The starting design was a 63-residue helical minibinder set against an SprT-like family protein from an unclassified Prevotella. All structures and outcomes here were computed by a structure prediction model, and none was tested experimentally.

Target sequence: MNKITKEDIRVRYKEYNQLYFGNQLKYCKFSVQKMSWCEGMYTYKKEKDGIIEGRIWLTNDIDWTEETLREVIIHEMIHHYVKTIDRKWGGLFGHGRLFRRQCKRLKRDYGLTIRIHSRLPRINNK

Starting design: DDYSDNVDKLKREAERVSKKFPPDDKDVVKLRELLAELEKSDDDDDDIIAKIIELMNKLLAKL

The two are predicted to dock like this:
């Protein structure tokens, strides 16, 4: 699967939220944009009403499999969880203690391994 | 050094890419302006980030 869209991310976000996060994660936006320096990225911004809007970005220069999509999307969902559920804004911990706590929960409860560092094969420009 | 999932990796890669061009390159100047604008914000502004990514891809295509 090498031509992912925002819809591909959105559908899986909803499924994984229900399966692995108890449907606790709030609305999130999605982008697909070529990023040769990373597979995925999580960003956020505060709206005027104080609500945190998250966004998950995936690159389109990887030959995605169902397994790698799941791992990378869930990886970014953990950032959304830490940012919006564990803490109000005062700081972003990146891959710190709160991130690793979710990794441990997912491994223990569902057998999922979510890596902090990964390098997936890139494909040439399409 | 990994597939970084936050703006810190984006900033590091933008600096690396910009150093491969003359400092007065129009796209490099714009890229540095967007990075500075991002640094002033407490938020990860989506529009600024998308523009940074676009400029990085444009610069990388020149290499």
């Amino acid at each position: 699967m090498n031509k992912i869209t925002k819809e591909d991310i959105r559908v899986r976000y909803k499924e994984y939220n229900q399966l692995y996060f108890g449907n606790q994660l709030k609305y999130c936006k999605f982008s697909v944009q070529k990023m040769s320096w990373c597979e995925g990225m999580y960003t956020y911004k505060k709206e005027k009403d104080g609500i945190i809007e998250g966004r998950i970005w995936l690159t389109n220069d990887i030959d995605w499999t169902e397994e790698t999509l799941r791992e990378v999307i869930i990886h970014e969902m953990i950032h959304h969880y830490v940012k919006t559920i564990d803490r109000k804004w005062g700081g972003l911990f990146g891959h710190g203690r709160l991130f690793r706590r979710q990794c441990k929960r997912l491994k223990r409860d569902y057998g999922l391994t979510i890596r902090i560092h990964s390098r997936l094969p890139r494909i040439n420009n399409k | 050094d990994d597939y970084s999932d936050n703006v810190d990796k984006l900033k590091r890669e933008a600096e690396r890419v910009s150093k491969k061009f003359p400092p007065d390159d129009k796209d490099v100047v714009k890229l540095r302006e967007l990075l500075a604008e991002l640094e002033k914000s407490d938020d990860d502004d989506d529009d600024i980030i998308a523009k940074i990514i676009e400029l990085m891809n444009k610069l990388l295509a020149k290499l």

The binder sat on the target with helix 1, helix 3 and the acidic loop before helix 3. Its Lys9, Leu10, Glu13, Ile53, Met56 and Leu60 gathered around target Trp37, with Ile53 also reaching target Gln33, Met35 and Trp57. Binder Asp5 and Asp44 made backbone hydrogen bonds with Tyr42 and Tyr44 of a target strand. Each trial modified the parent sequence, meaning the best design up to that point.

## Trial 1: Ser4Val and Ile53Val

After Ser4Val and Ile53Val, the interface was predicted to be less stable. Val4 in helix 1 found target Phe93, but Val53 in helix 3 lost target Met35 and Trp57 while keeping Gln33 and Trp37. Valine may have been too short to span that patch.

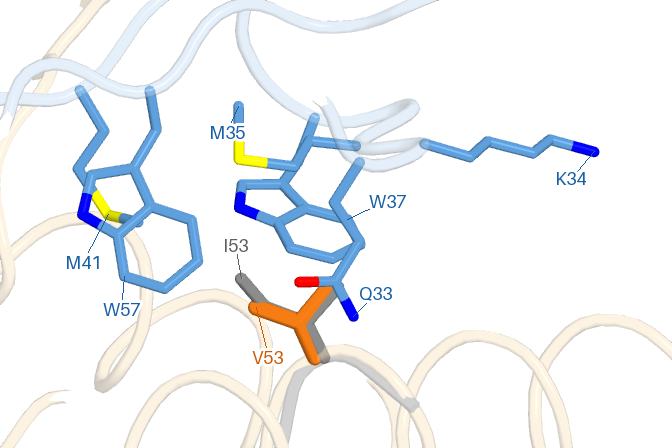
Ile53Val near target Gln33, Met35, Trp37 and Trp57, with the old side chain gray, the new one orange and target residues blue. In every panel, a dashed line is a polar contact in that particular model; the text follows the consensus of the predictions, so the two can differ.

## Trial 2: Asp1Asn and Asp46Pro

Asp1Asn with Asp46Pro strengthened the modelled association, and both were carried forward. Asp46, at the start of helix 3, had formed a salt bridge with target Arg55 but lay near the like-charged Glu53. Proline instead rested against target Arg55 and Trp57, and its rigid ring may have suited the helix's first turn. Asn1 only grazed the target.

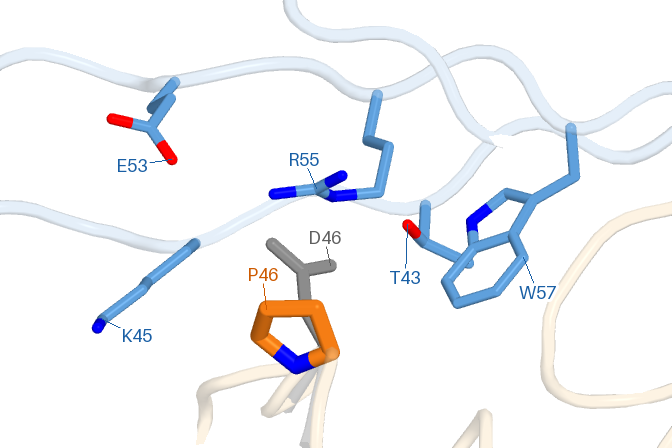
Asp46Pro beside target Glu53, Arg55 and Trp57.

## Trial 3: Leu10Gln and Ile53Arg

The predicted affinity of the Leu10Gln and Ile53Arg variant came out far behind the parent sequence. Both original side chains had lain against target Trp37, and the variant could not be placed reliably. Polar and charged groups were probably poor partners for that largely nonpolar surface.

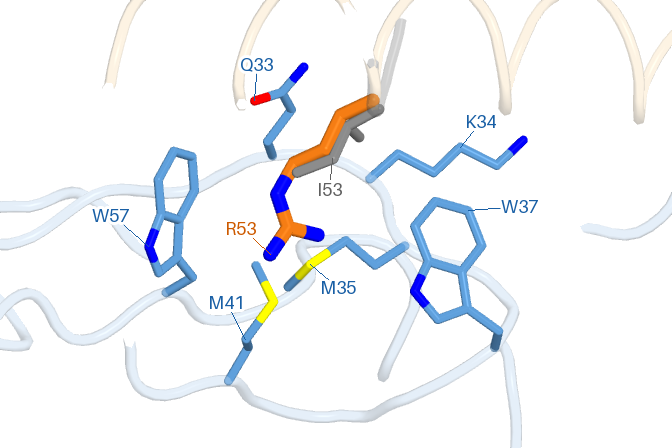
Ile53Arg laid onto the earlier pose, near target Met35, Trp37 and Trp57.

## Trial 4: Ser4Arg and Leu60Trp

Computed scoring placed Ser4Arg with Leu60Trp below the parent sequence. Where serine had made only slight contact, Arg4 gained a salt bridge with target Glu39 and hydrogen bonds to Ser118 and the Arg115 backbone. However, Trp60 merely brushed target Trp37, where leucine had packed, and binder Val7 left target Thr43. The lost packing may have outweighed the polar gains.

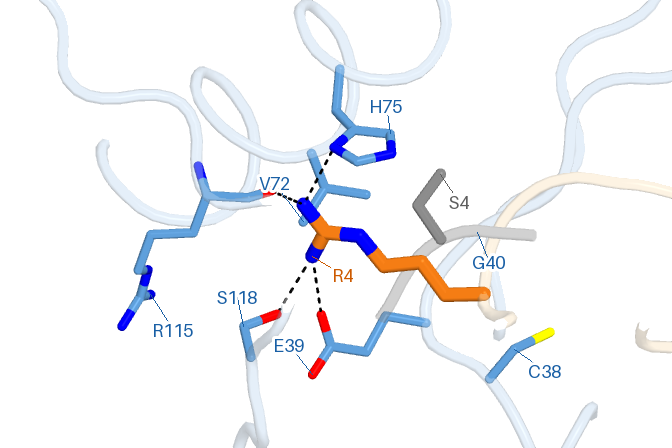
Ser4Arg among target Glu39, His75, Arg115 and Ser118.

## Trial 5: Val7Ile and Ala50Ser

With Val7Ile and Ala50Ser, the modelled interface was about as stable as before, and neither was kept. Ser50 retained alanine's contacts and added a hydrogen bond to target Gln33, while Ile7 lost valine's contact with target Thr43. These effects may have cancelled, or both been small.

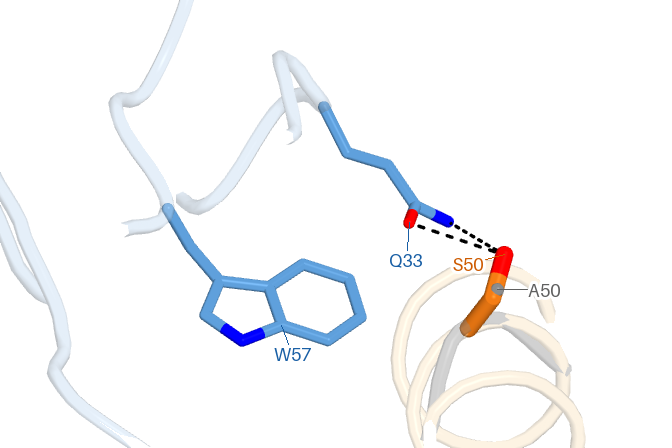
Ala50Ser beside target Gln33 and Trp57.

## Trial 6: Asp43Leu and Ile53Ala

Asp43Leu with Ile53Ala greatly weakened the predicted association. In the binder's loop, Leu43 still touched target Lys45 but lost the hydrogen bond to the Lys46 backbone. Ala53 reached only target Trp37, and binder Ala50 came off target Trp57. As with valine, a smaller residue 53 probably left the patch underfilled, though the loop substitution could share the blame.

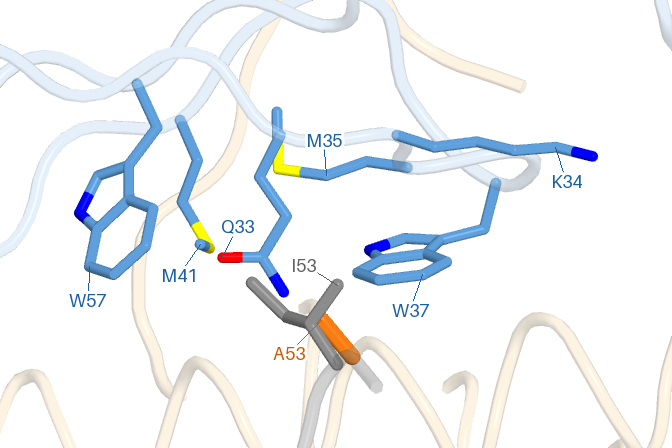
Ile53Ala facing target Gln33, Met35, Trp37 and Trp57.

## Trial 7: Asn6Tyr and Leu10Val

The Asn6Tyr and Leu10Val variant fell behind the parent sequence in expected affinity. Asn6 had touched target Phe93 and Leu10 target Trp37, but in a shifted pose both replacements met target Met41. Binder Leu60 also left Trp37, and binder Asp43 lost its hydrogen bond. Uncovering the tryptophan was a likely cost.

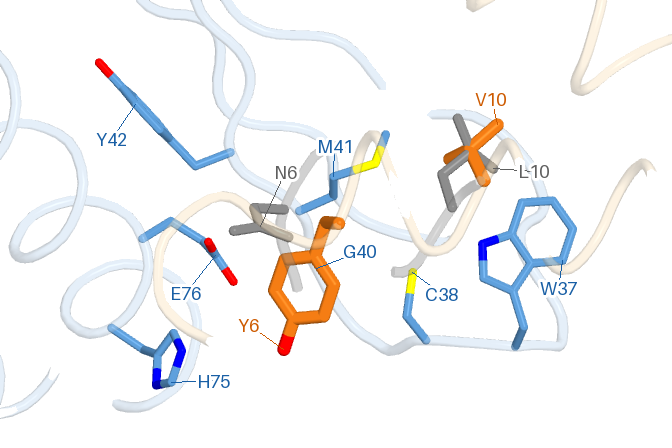
Asn6Tyr and Leu10Val near target Trp37 and Met41.

## Trial 8: Ser4Gly and Asp5Ser

The prediction put Ser4Gly with Asp5Ser roughly level with the parent sequence, which stayed unchanged. Gly4, like serine, only skimmed the target. Ser5 kept the backbone hydrogen bond with target Tyr42 and added one with Gly40. Main-chain bonding plausibly made the side chain here less important.

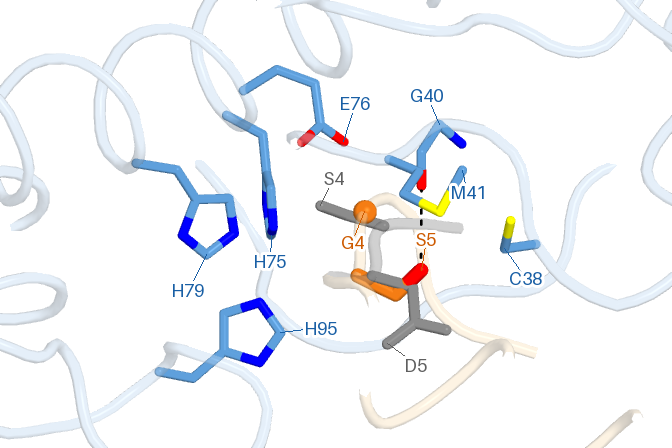
Ser4Gly and Asp5Ser near target Gly40, His75, Glu76 and His95.

## Trial 9: Asn57Leu and Ala61Val

The interface after Asn57Leu and Ala61Val was predicted to be far less stable, and no dependable pose emerged. Asn57 in helix 3 had hydrogen-bonded to the backbone of target Lys34, which a leucine side chain cannot do. Ala61 had made no steady contact, so losing the asparagine seemed the likelier cause.

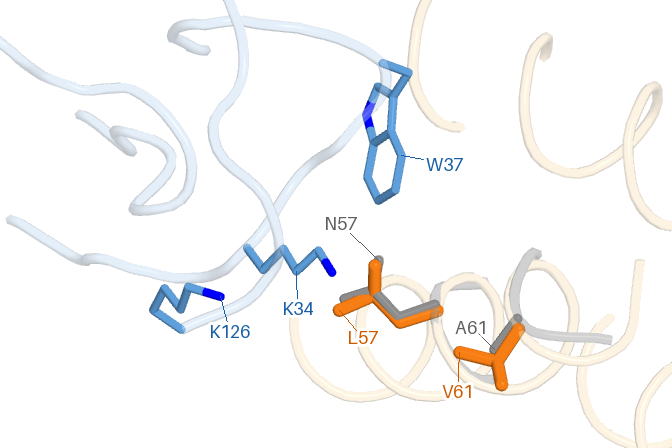
Asn57Leu and Ala61Val with target Lys34, Trp37 and Lys126.

## Trial 10: Ser4Phe and Ile49Lys

Ser4Phe with Ile49Lys sharply weakened the computed association, leaving the binder's placement uncertain. Ile49 had nestled against target Thr43 and Trp57, where lysine might have had to bury its charge. Phenylalanine could also have crowded target His79 and His95, which Ser4 had lightly touched.

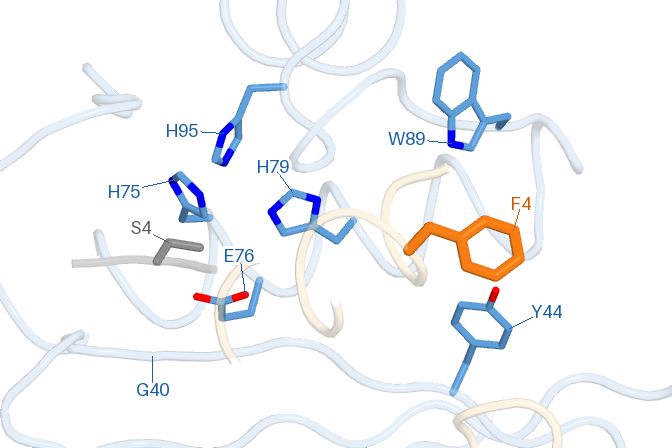
Ser4Phe laid onto the earlier pose, near target His75, His79 and His95.

## Trial 11: Lys9Arg and Pro46Met

The Lys9Arg and Pro46Met variant came out far behind in predicted affinity. Arg9 lost a faint contact with target Trp37, and Met46 touched target Arg55 and Trp57 just as proline had. The contacts did not explain so large a drop, although proline's rigidity may have mattered.

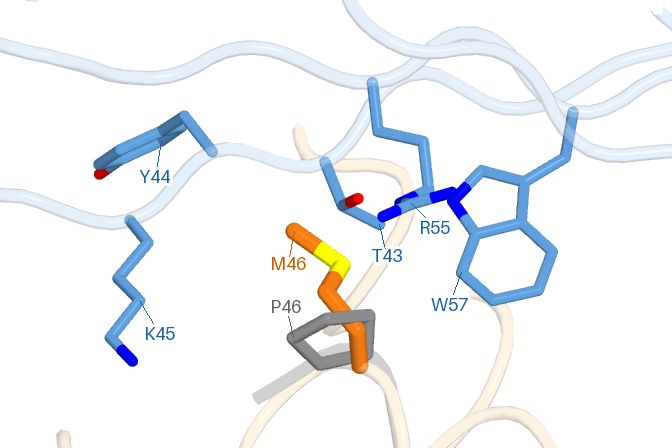
Pro46Met beside target Arg55 and Trp57.

## Trial 12: Tyr3Asn and Ala50Leu

Computed scoring placed Tyr3Asn with Ala50Leu above the parent sequence, and both were carried forward. Binder residue 3 went from grazing target Ile116 to grazing Tyr44 and Trp89. Leu50 leaned on target Gln33, giving up alanine's backbone hydrogen bond there and its Trp57 contact.

Elsewhere, binder Val7 and Ile49 left target Thr43, while binder Asp42 gained a backbone hydrogen bond to target Tyr44 and a salt bridge with Lys46. This closer engagement of the loop may explain the gain, which could not be assigned to either substitution alone.

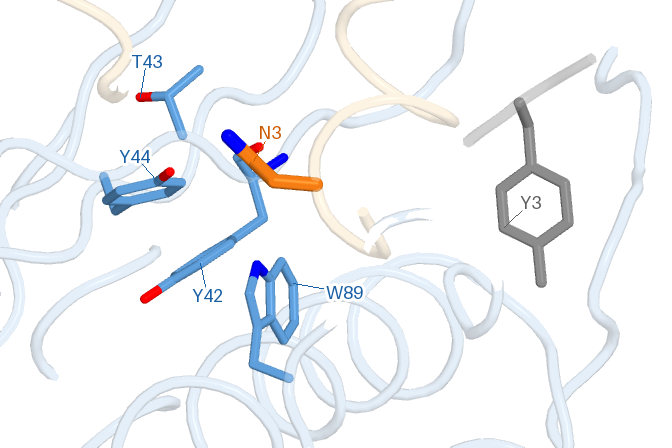
Tyr3Asn near target Tyr44 and Trp89, with the old binder laid onto the new pose.

## Trial 13: Leu50Val and Leu60Ala

Following Leu50Val and Leu60Ala, the modelled interface was less stable. Val50 kept target Gln33 and added Trp57, but Ala60 no longer reached Trp37. Binder Asp42 also lost its bonds to target Tyr44 and Lys46. Either loss could have contributed.

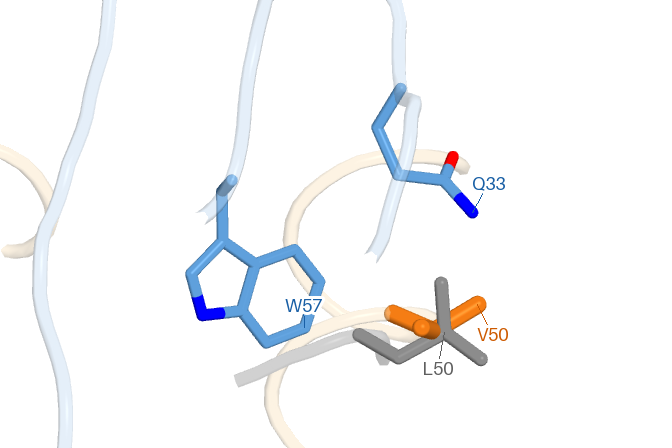
Leu50Val beside target Gln33 and Trp57.

## Trial 14: Asn6Val and Asn57Glu

Relative to the parent sequence, Asn6Val with Asn57Glu weakened the predicted association. Val6 lay against target Met41 and Thr43 but could not replace asparagine's hydrogen bond to Glu76. Glu57 traded the bond to the target's Lys34 backbone for bonds to Ser36 and Trp37. These apparently did not offset the losses, which included binder Asp42's salt bridge.

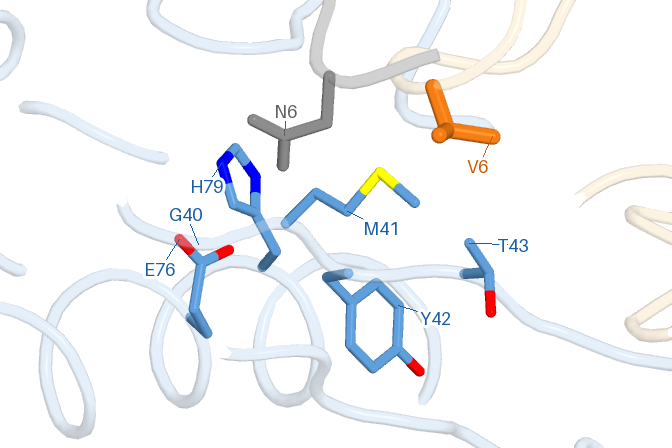
Asn6Val near target Met41, Thr43 and Glu76.

## Trial 15: Asp2Leu and Pro46Lys

The expected affinity of the Asp2Leu and Pro46Lys variant trailed the parent sequence. Unlike aspartate, Leu2 engaged target Val72, His117 and Ser118, but the pose shifted and binder Asp42 lost its salt bridge. The new lysine lay against target Arg55 and Trp57, where like charge and greater flexibility may have counted against it.

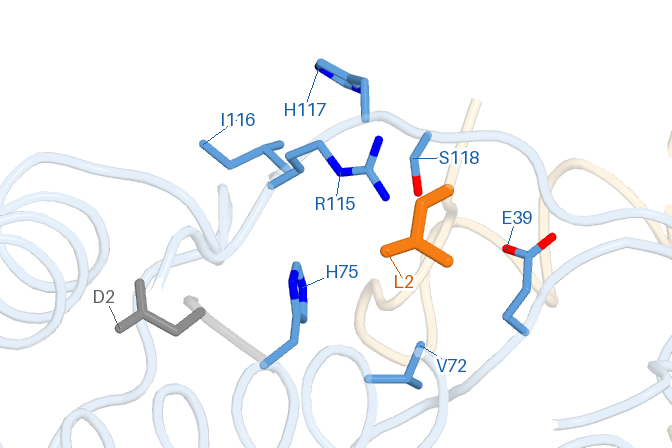
Asp2Leu near target Val72, His117 and Ser118, with the old binder laid onto the new pose.

## Trial 16: Asn6Tyr and Asp44Glu

The prediction ranked Asn6Tyr with Asp44Glu below the parent sequence. Glu44 preserved aspartate's contacts, while Tyr6 kept asparagine's and added target Gly40, Tyr42 and His79. Yet the pose moved, as in the earlier tyrosine variant, and binder Asp42 parted from target Lys46. The bulky ring may have displaced the binder.

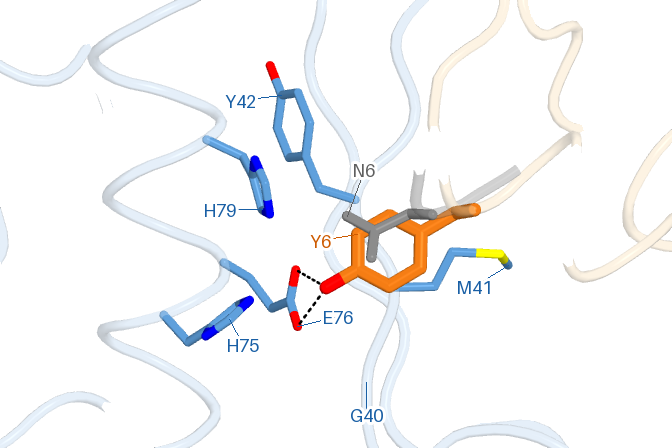
Asn6Tyr among target Met41, Tyr42, Glu76 and His79.

## Trial 17: Leu10Tyr and Asp43Ala

After Leu10Tyr and Asp43Ala, the computed interface was much less stable. In a shifted pose, Tyr10 met target Met41 and Thr43 instead of Trp37. Ala43 kept only target Lys45, losing Tyr44 and Lys46, and binder Asp42 let go of the same pair. Disturbing both the tryptophan patch and the loop probably made the drop large.

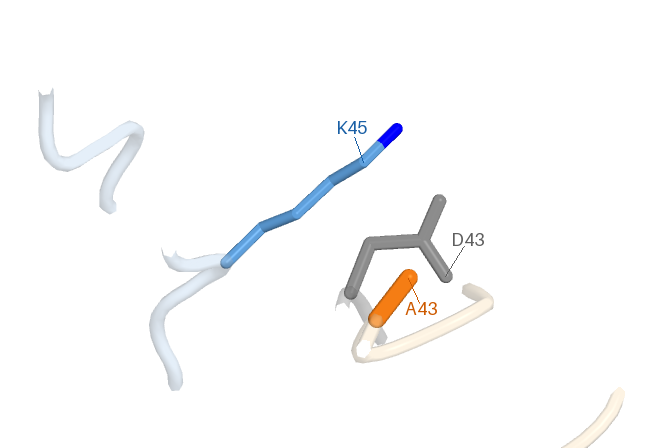
Asp43Ala beside target Lys45, with the old binder laid onto the new pose.

## Trial 18: Ile49Val and Leu50Ile

Ile49Val with Leu50Ile left the predicted association about the same, and neither was kept. Val49 still touched target Trp57, residue 50 moved from target Gln33 to Trp57, and binder Val7 regained target Thr43. These conservative aliphatic swaps seemed to preserve enough packing.

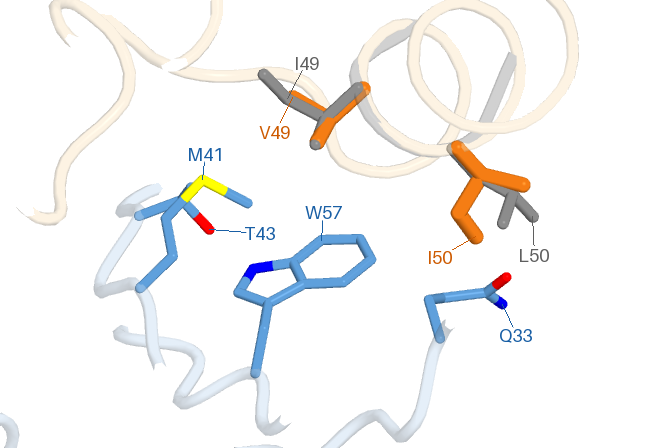
Ile49Val and Leu50Ile near target Gln33, Thr43 and Trp57.

## What this target wants from a binder

The best design carried Asp1Asn, Tyr3Asn, Asp46Pro and Ala50Leu. It was predicted to bind far better than the starting design, with a confidently modelled interface.

Final design: NDNSDNVDKLKREAERVSKKFPPDDKDVVKLRELLAELEKSDDDDPDIILKIIELMNKLLAKL

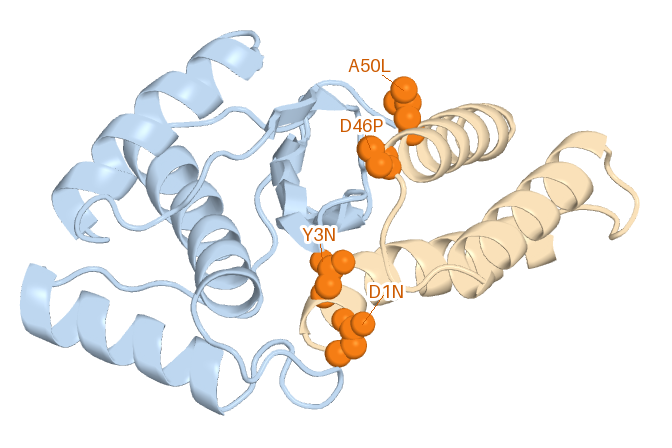
The final complex, with the target pale blue, the binder pale orange and side chains that differ from the start as orange spheres.

Substitutions always came in pairs, so preferences at single positions remained inferences. The predictions favored nonpolar cover for target Trp37 from binder Leu10, Ile53, Met56 and Leu60, with Ile53 also spanning target Gln33, Met35 and Trp57. Along helix 3, they favored proline at 46, an aliphatic residue at 49, leucine or isoleucine at 50, and asparagine at 57 to bond with the target's Lys34 backbone.

They also favored an acidic loop, binder Asp42 to Asp45, lying along target Thr43 to Lys46, and a compact polar Asn6 near target Glu76. The things to avoid were shrinking or charging Ile53, putting charge at 49, and replacing Leu10, Asp43, Pro46, Asn57 or Leu60. Extra contacts from the start of helix 1 brought no predicted net gain when the hold on Trp37 or the target strand loosened.